# Substitutions in a nanobody modelled against a Variovorax acetyltransferase

The target is an acetyltransferase from an unclassified Variovorax, or possibly one domain of it.

Target sequence: MPMDYLRKIEKADFPLRVEEANDINNVVVLKAAGFVEAEMENVPSSDPAERFEVAVVRRITPLGRAALERLNRDASPTGH

Starting nanobody, numbered sequentially: QVQLQESGGGLVQPGGSLRLSCAASGSSISNYYLGWYRQAPGKQREQVATILPGGSTYYADSVKGRFTISRDNAKNTVYLQMNSLKPEDTAVYYCNAFRILRSGGLRFSWGQGTQVTVSS

Predicted complex (target, then binder):
Amino acid sequence: MPMDYLRKIEKADFPLRVEEANDINNVVVLKAAGFVEAEMENVPSSDPAERFEVAVVRRITPLGRAALERLNRDASPTGH
Amino acid sequence: QVQLQESGGGLVQPGGSLRLSCAASGSSISNYYLGWYRQAPGKQREQVATILPGGSTYYADSVKGRFTISRDNAKNTVYLQMNSLKPEDTAVYYCNAFRILRSGGLRFSWGQGTQVTVSS
């Protein structure tokens, strides 16, 4: 889930190289929300059908950090 | 689900102003992150301005001091006031709305876009 991934990388060293497909999908969604600054890079290949995508997360934006803080504040116990 | 329709785009001279509107229907916008994004030909879509449910605003560095995002919950509408327009502001402007789901996913709704052209 995109917000779980954002929390996971909150204290990462940037730039962060992201190569796992599910993590890349989360980065795409987080970039679309404006929560991260990230670039998508294609790894060169002699076969055009075999290109690889990686994401490079440059930083978490102030908006992304504010969104995490709201989620942490709004976190409440579920009913037992 | 929220549906979005932009309006207010057009042709304007450098230094001019435009106000974009984004009318929402289908749901109240009060719990949504609302934003304006833009895409110039041959470039990736970029975030311009976002307003949170609590009213806090965030802007791209290239538009700070010139653009203002606001919302009117009674009219279910979000606005972008664009002042001191420059040729590099030329783009299709998109309104979006999203909320963060309990699962940690995001649900996006996008408008169709409105063209803004700044030329001498």

Every structure here is computed, and every statement about binding is a prediction from the modelled interface, not a measurement.

## 1. Positions 52, 58, 96 and 98

The nanobody changes L to F at position 52, Y to H at 58, N to F at 96 and F to Q at 98. L52 and Y58 rest on target L63, Y58 also on P62, and F98 on A33 and F35; N96 grazes A32. Predicted affinity decreases sharply. No reliable binding geometry emerges, so no single substitution can be blamed.

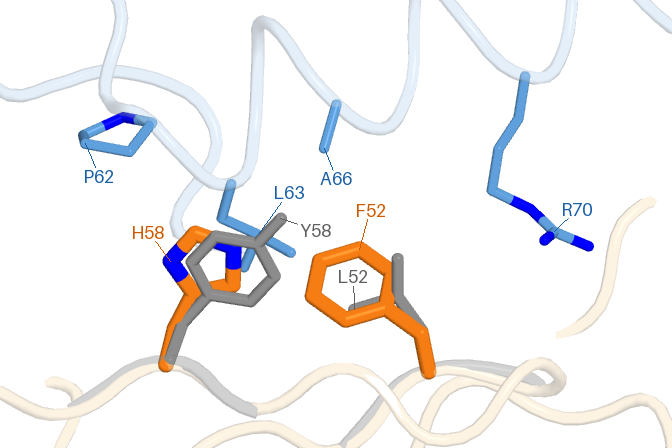
Y to H at 58 and L to F at 52, overlaid on the earlier pose near P62 and L63, with old side chains gray, new ones orange and target residues blue. Here and below, any dashes link polar atoms that lie close in one sampled model; the text goes by what most predictions agree on, which may be fewer bonds.

## 2. Position 58

Y to Q at position 58 replaces the CDR2 ring lying against target P62 and L63. The predicted effect is negative. Q58 still touches L63 and hydrogen-bonds to the backbone of target G34 and L63, but leaves P62. Those bonds apparently cannot compensate for the ring's packing.

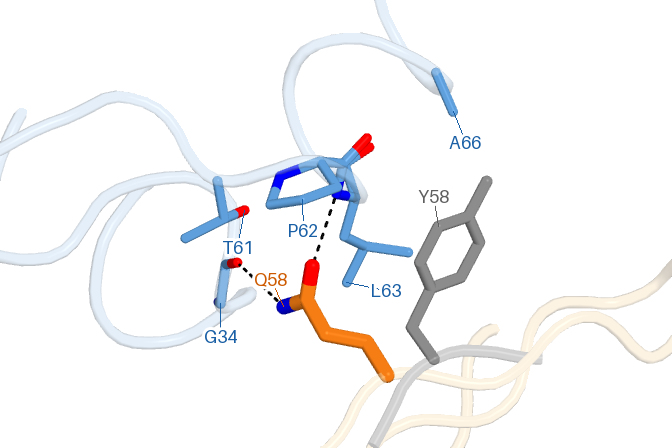
Y to Q at 58, with target G34, P62 and L63.

## 3. Position 98

F to L at position 98 shrinks a CDR3 side chain touching target A33 and F35. The calculation favors it, and this becomes the working design. L98 keeps F35 but gives up A33, while binder L52 loosens from target L63. Leucine may fit more comfortably, though the contacts alone don't explain the gain.

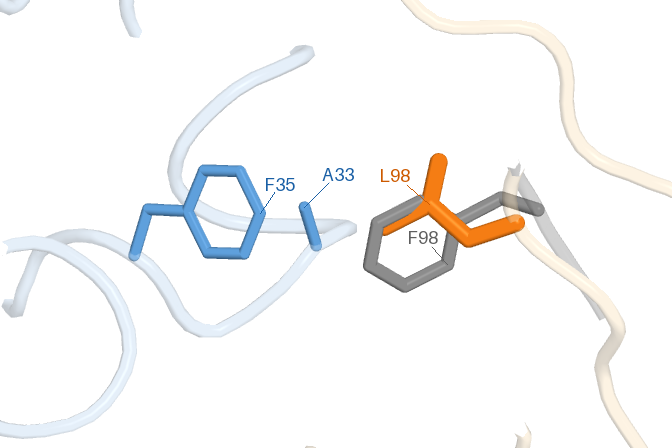
F to L at 98, beside target A33 and F35.

## 4. Position 103

S to M at position 103 alters a CDR3 residue that only brushes target M1 and D4. Predicted affinity is essentially unchanged, and S103 stays. Methionine makes the same glancing contacts, suggesting it finds nowhere to bury itself.

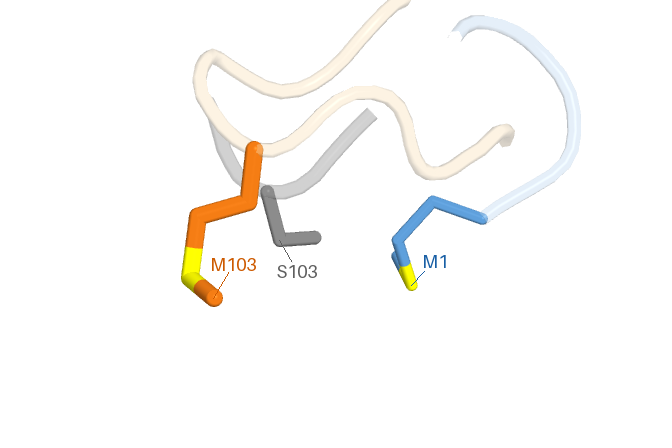
S to M at 103, near target M1.

## 5. Position 107

R to F at position 107 removes a CDR3 charge that has no consistent partner on the target. The predicted effect is neutral, and R107 remains. Phenylalanine finds no partner either, and a new contact between binder I100 and target L71 brings no evident benefit.

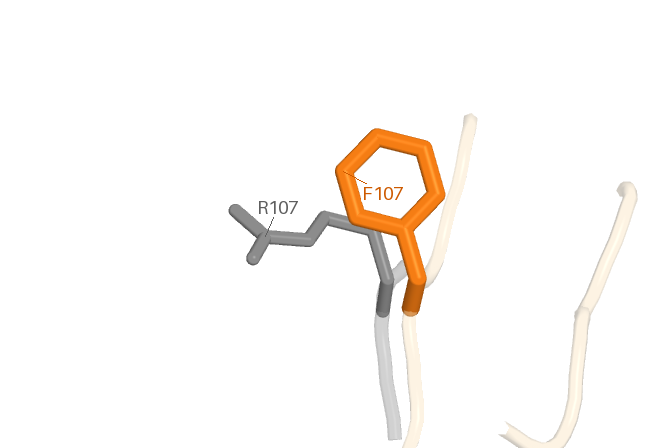
R to F at 107, with no target residue close enough to draw.

## 6. Position 58

Y to Q at position 58 now comes alongside L98, with the tyrosine covering target P62, L63 and A66. It is strongly disfavored by the calculation. Q58 keeps P62 and L63 but loses A66; a slender, polar side chain probably covers this nonpolar helical surface poorly.

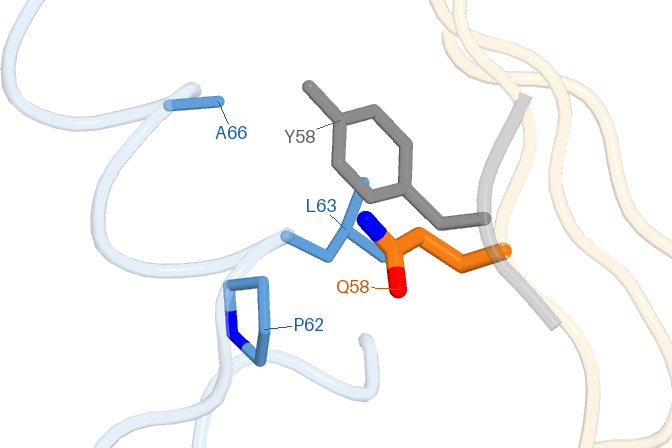
Y to Q at 58, facing target P62, L63 and A66.

## 7. Positions 98, 103, 106 and 108

CDR3 changes L to V at position 98, S to A at 103, L to S at 106 and F to L at 108. L98 touches target F35, and S103 is peripheral. L106 spans target P2, M3, V29 and F35, while F108 covers V29, A32 and A33. The predicted effect is strongly negative, with no dependable model of the complex. Shrinking several hydrophobic contacts together plausibly leaves this patch underfilled.

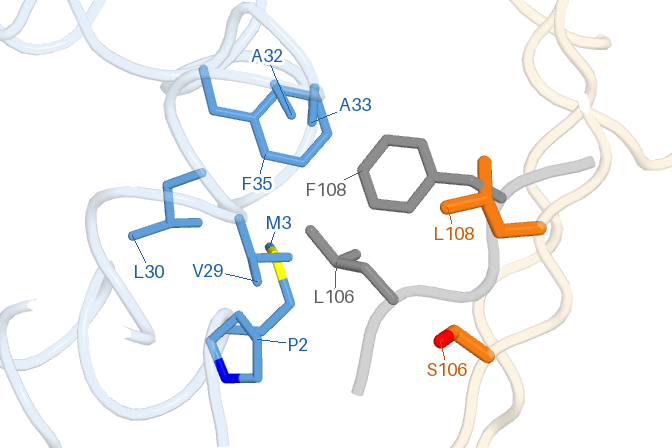
L to S at 106 and F to L at 108, overlaid on the earlier pose near target M3, V29, A32 and F35.

## 8. Positions 98, 100, 103 and 108

The substitutions are L to N at position 98, I to E at 100, S to K at 103 and F to N at 108. Apart from the peripheral serine, the old residues pack against target M3, V29, A32, A33 and F35. Predicted affinity decreases steeply, and the nanobody cannot be placed with confidence. Burying amides and a carboxylate here would likely cost their hydration with little in return.

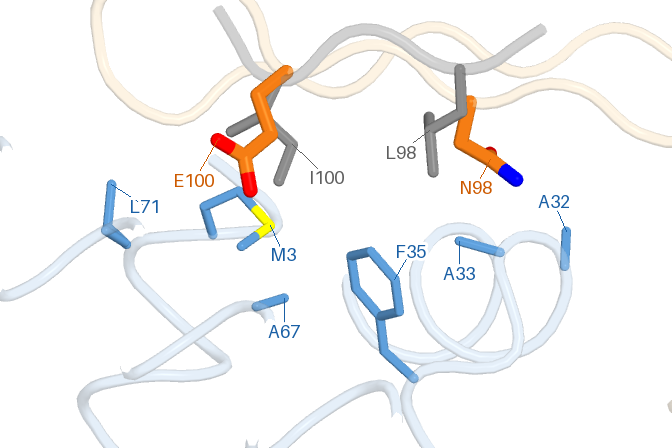
I to E at 100 and L to N at 98, near target M3, A33 and F35.

## 9. Position 54

G to D at position 54 adds an acidic side chain where CDR2 just reaches target R70. The predicted effect is positive, and D54 joins L98 in the working design. The aspartate forms a salt bridge with R70, the likely source of the gain.

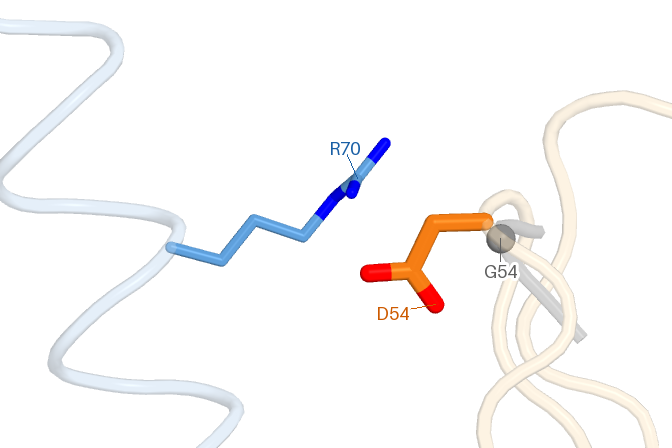
G to D at 54, beside target R70.

## 10. Positions 52, 58, 101 and 105

This design takes L to Y at position 52, Y to R at 58, L to D at 101 and G to N at 105. Y58 packs against target P62, L63 and A66; the others only skim the target. The calculation strongly disfavors the combination and yields no trustworthy pose. Losing the ring at 58 is a reasonable suspect, but is not isolated here.

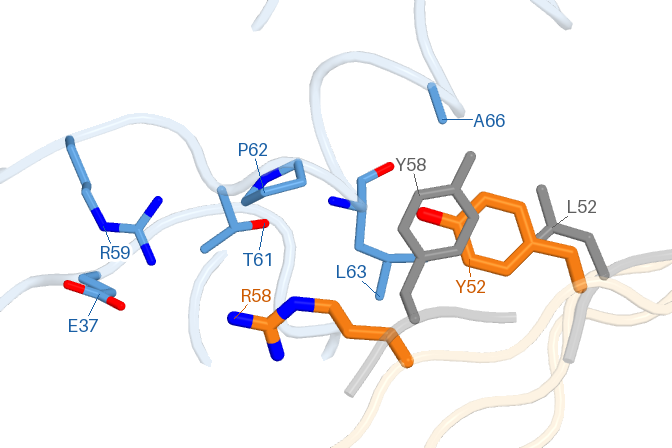
Y to R at 58 and L to Y at 52, near target R59, P62, L63 and A66.

## 11. Position 58

Y to Q at position 58, now with D54 present, replaces the ring over target P62, L63 and A66. Predicted affinity decreases greatly. Q58 retains only L63. In the binder's framework, Y37 loses its packing on target A33, and Q47 on G34 and L63. Binder L52 and L98 gain contacts, so the nanobody seems to shift without recovering its fit.

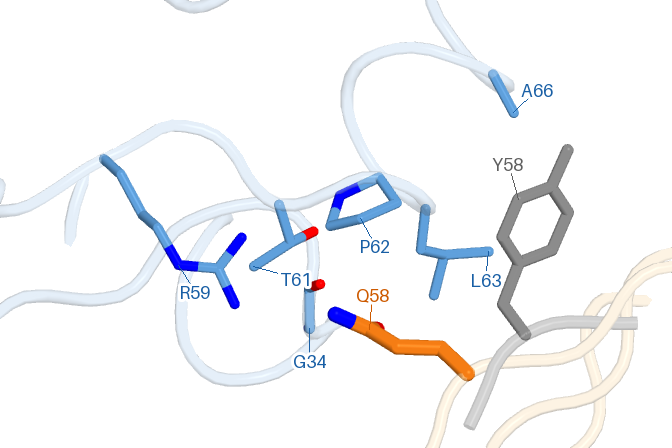
Y to Q at 58, with target G34, P62, L63 and A66.

## 12. Positions 50, 100, 103 and 108

Here the substitutions are T to W at position 50, I to T at 100, S to R at 103 and F to S at 108. T50 touches target L63, I100 meets M3, F35 and L71, and F108 covers V29, A32 and A33; S103 hardly engages. The predicted effect is large and negative, leaving the binding geometry uncertain. Crowding at 50 and lost hydrophobic surface in CDR3 could both contribute.

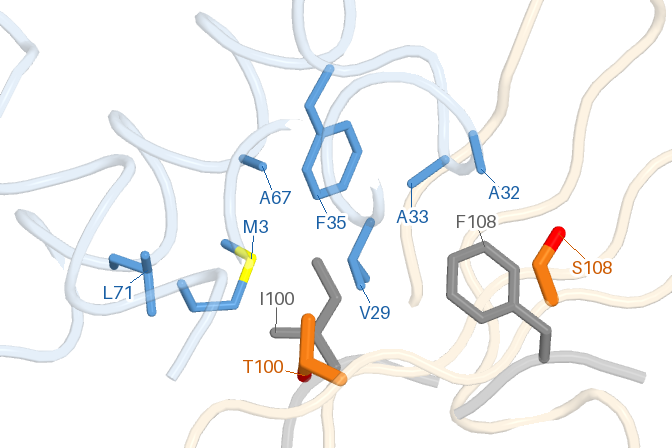
I to T at 100 and F to S at 108, near target M3, V29, A32 and F35.

## 13. Positions 101, 103, 104 and 108

CDR3 takes L to W at position 101, S to N at 103, G to Q at 104 and F to Y at 108. L101 and S103 are marginal, G104 makes a backbone hydrogen bond with target M3, and F108 lies on V29, A32 and A33. The set is heavily disfavored by the calculation, which settles on no convincing complex. The loop may need glycine's flexibility, or the added hydroxyl at 108 may fit badly.

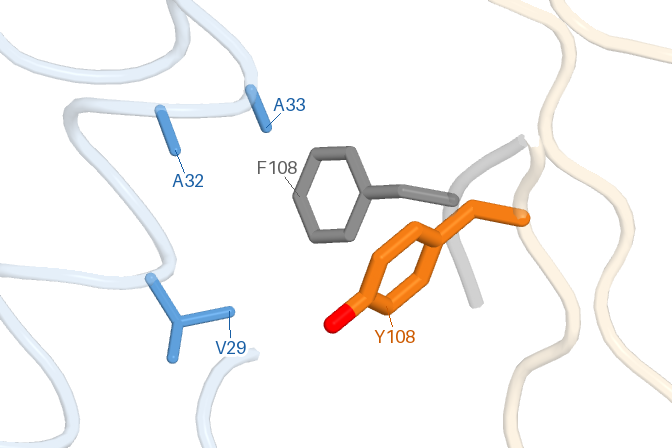
F to Y at 108, overlaid on the earlier pose against target V29, A32 and A33.

## 14. Positions 28, 32, 33 and 34

CDR1 changes S to T at position 28, Y to D at 32, Y to F at 33 and L to M at 34. Only Y33 consistently touches the target, at F35, L63, A67 and R70. Predicted affinity increases, and all four enter the working design. F33 keeps the same partners, while binder I100 trades target F35 for A67 and binder Q47 leaves G34. Removing the hydroxyl may suit this largely nonpolar site, but the credit belongs to the group.

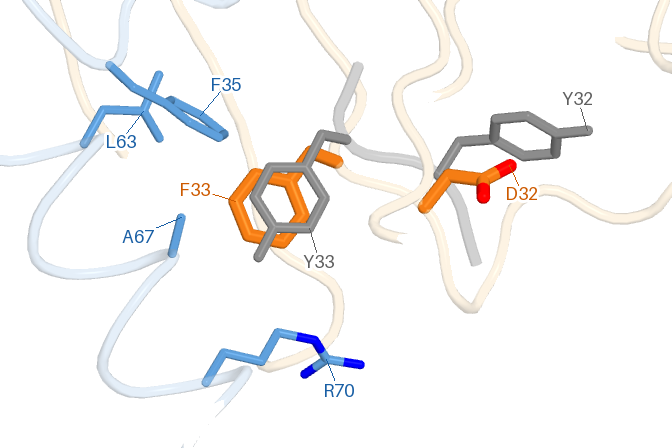
Y to F at 33 and Y to D at 32, with target F35, L63, A67 and R70.

## 15. Position 58

Y to F at position 58 removes the hydroxyl from the ring on target P62, L63 and A66. The calculation is about indifferent, and Y58 stays. F58 preserves all these contacts, suggesting that the ring matters and the hydroxyl is dispensable.

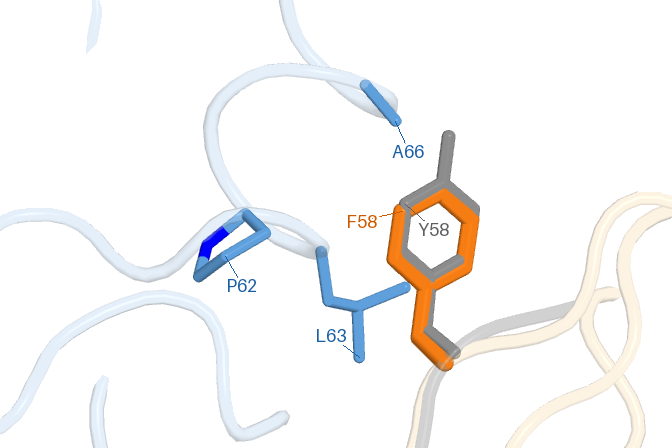
Y to F at 58, against target P62, L63 and A66.

## 16. Position 98

L to F at position 98 restores the starting residue where leucine touches target F35. Predicted affinity decreases. F98 regains A33 and binder I100 regains F35, but binder L106 loses target P2. The bulkier ring may displace the loop; extra contact at one position need not improve the whole.

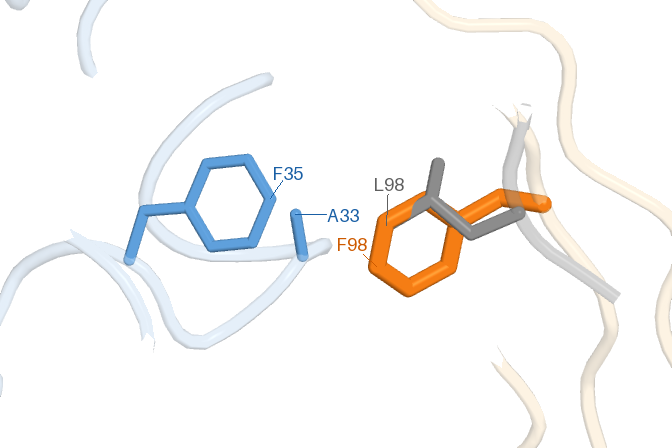
L to F at 98, beside target A33 and F35.

## 17. Positions 52, 53, 106 and 108

This design combines L to F at position 52, P to D at 53, L to R at 106 and F to H at 108. L52 grazes target L63 and A66, P53 rests on R70, and L106 and F108 cover the patch around V29. The predicted effect is severely negative, and no pose is well supported. Polar replacements on that hydrophobic patch are a likely, though unseparated, cause.

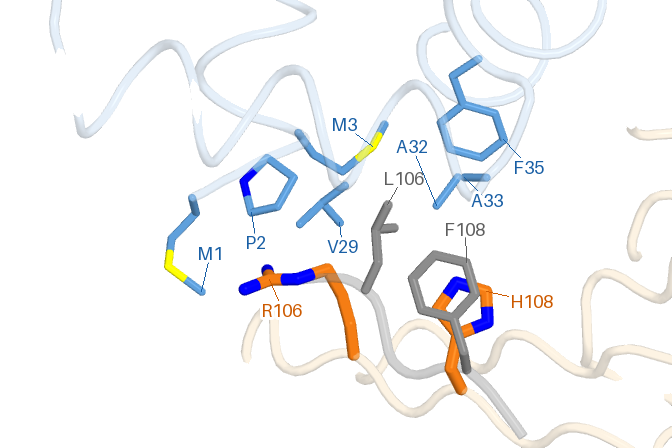
L to R at 106 and F to H at 108, overlaid on the earlier pose near target M3, V29, A32 and F35.

## 18. Position 58

Y to Q at position 58 meets the revised CDR1, with the tyrosine still on target P62, L63 and A66. Predicted affinity decreases markedly. Q58 holds only P62, while binder Y37 and Q47 lose their packing on target A33 and L63, respectively. The ring appears to help seat the neighboring framework.

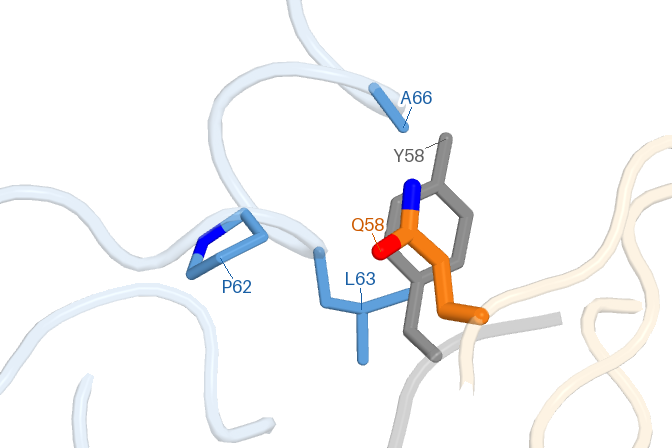
Y to Q at 58, near target P62, L63 and A66.

## What the predictions favor

Design 14 is the best overall, carrying T28, D32, F33, M34, D54 and L98. It has a confidently modelled interface and is strongly favored over the start.

Final sequence: QVQLQESGGGLVQPGGSLRLSCAASGSTISNDFMGWYRQAPGKQREQVATILPDGSTYYADSVKGRFTISRDNAKNTVYLQMNSLKPEDTAVYYCNALRILRSGGLRFSWGQGTQVTVSS

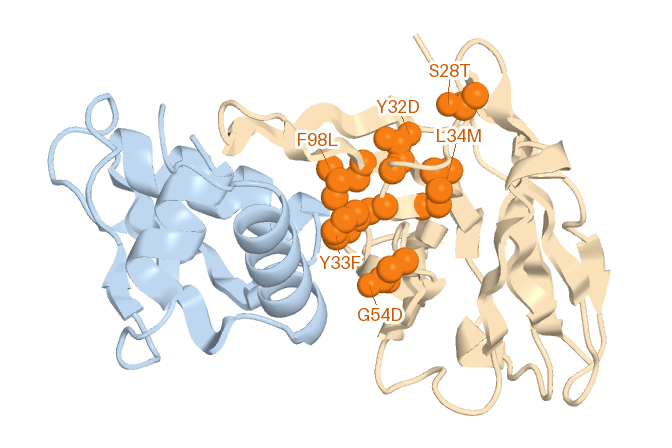
The final complex, with the target pale blue, the nanobody pale orange and side chains differing from the start as orange spheres.

The predictions favor hydrophobic coverage of this target. On its P62–R70 helical face, that means an aromatic ring at binder position 58, either Y or F, along with F33, T50 and P53. An aspartate at 54 near target R70 is favored, although its salt bridge is not among the final model's steady contacts.

Around target M3, V29, A33 and F35, the calculation prefers L over F at binder position 98. The favored designs also keep nonpolar I100, L106 and F108, and the G104 backbone bond to target M3. Framework Y37 and Q44 hydrogen-bond to the target's A33 backbone and K31, respectively.

Hydrophobic substitutions at binder positions 103 and 107 offer no predicted gain. The things to avoid are glutamine at 58 and making CDR3's packing residues smaller or more polar, though beyond the move to L98, those CDR3 changes appear only in combinations.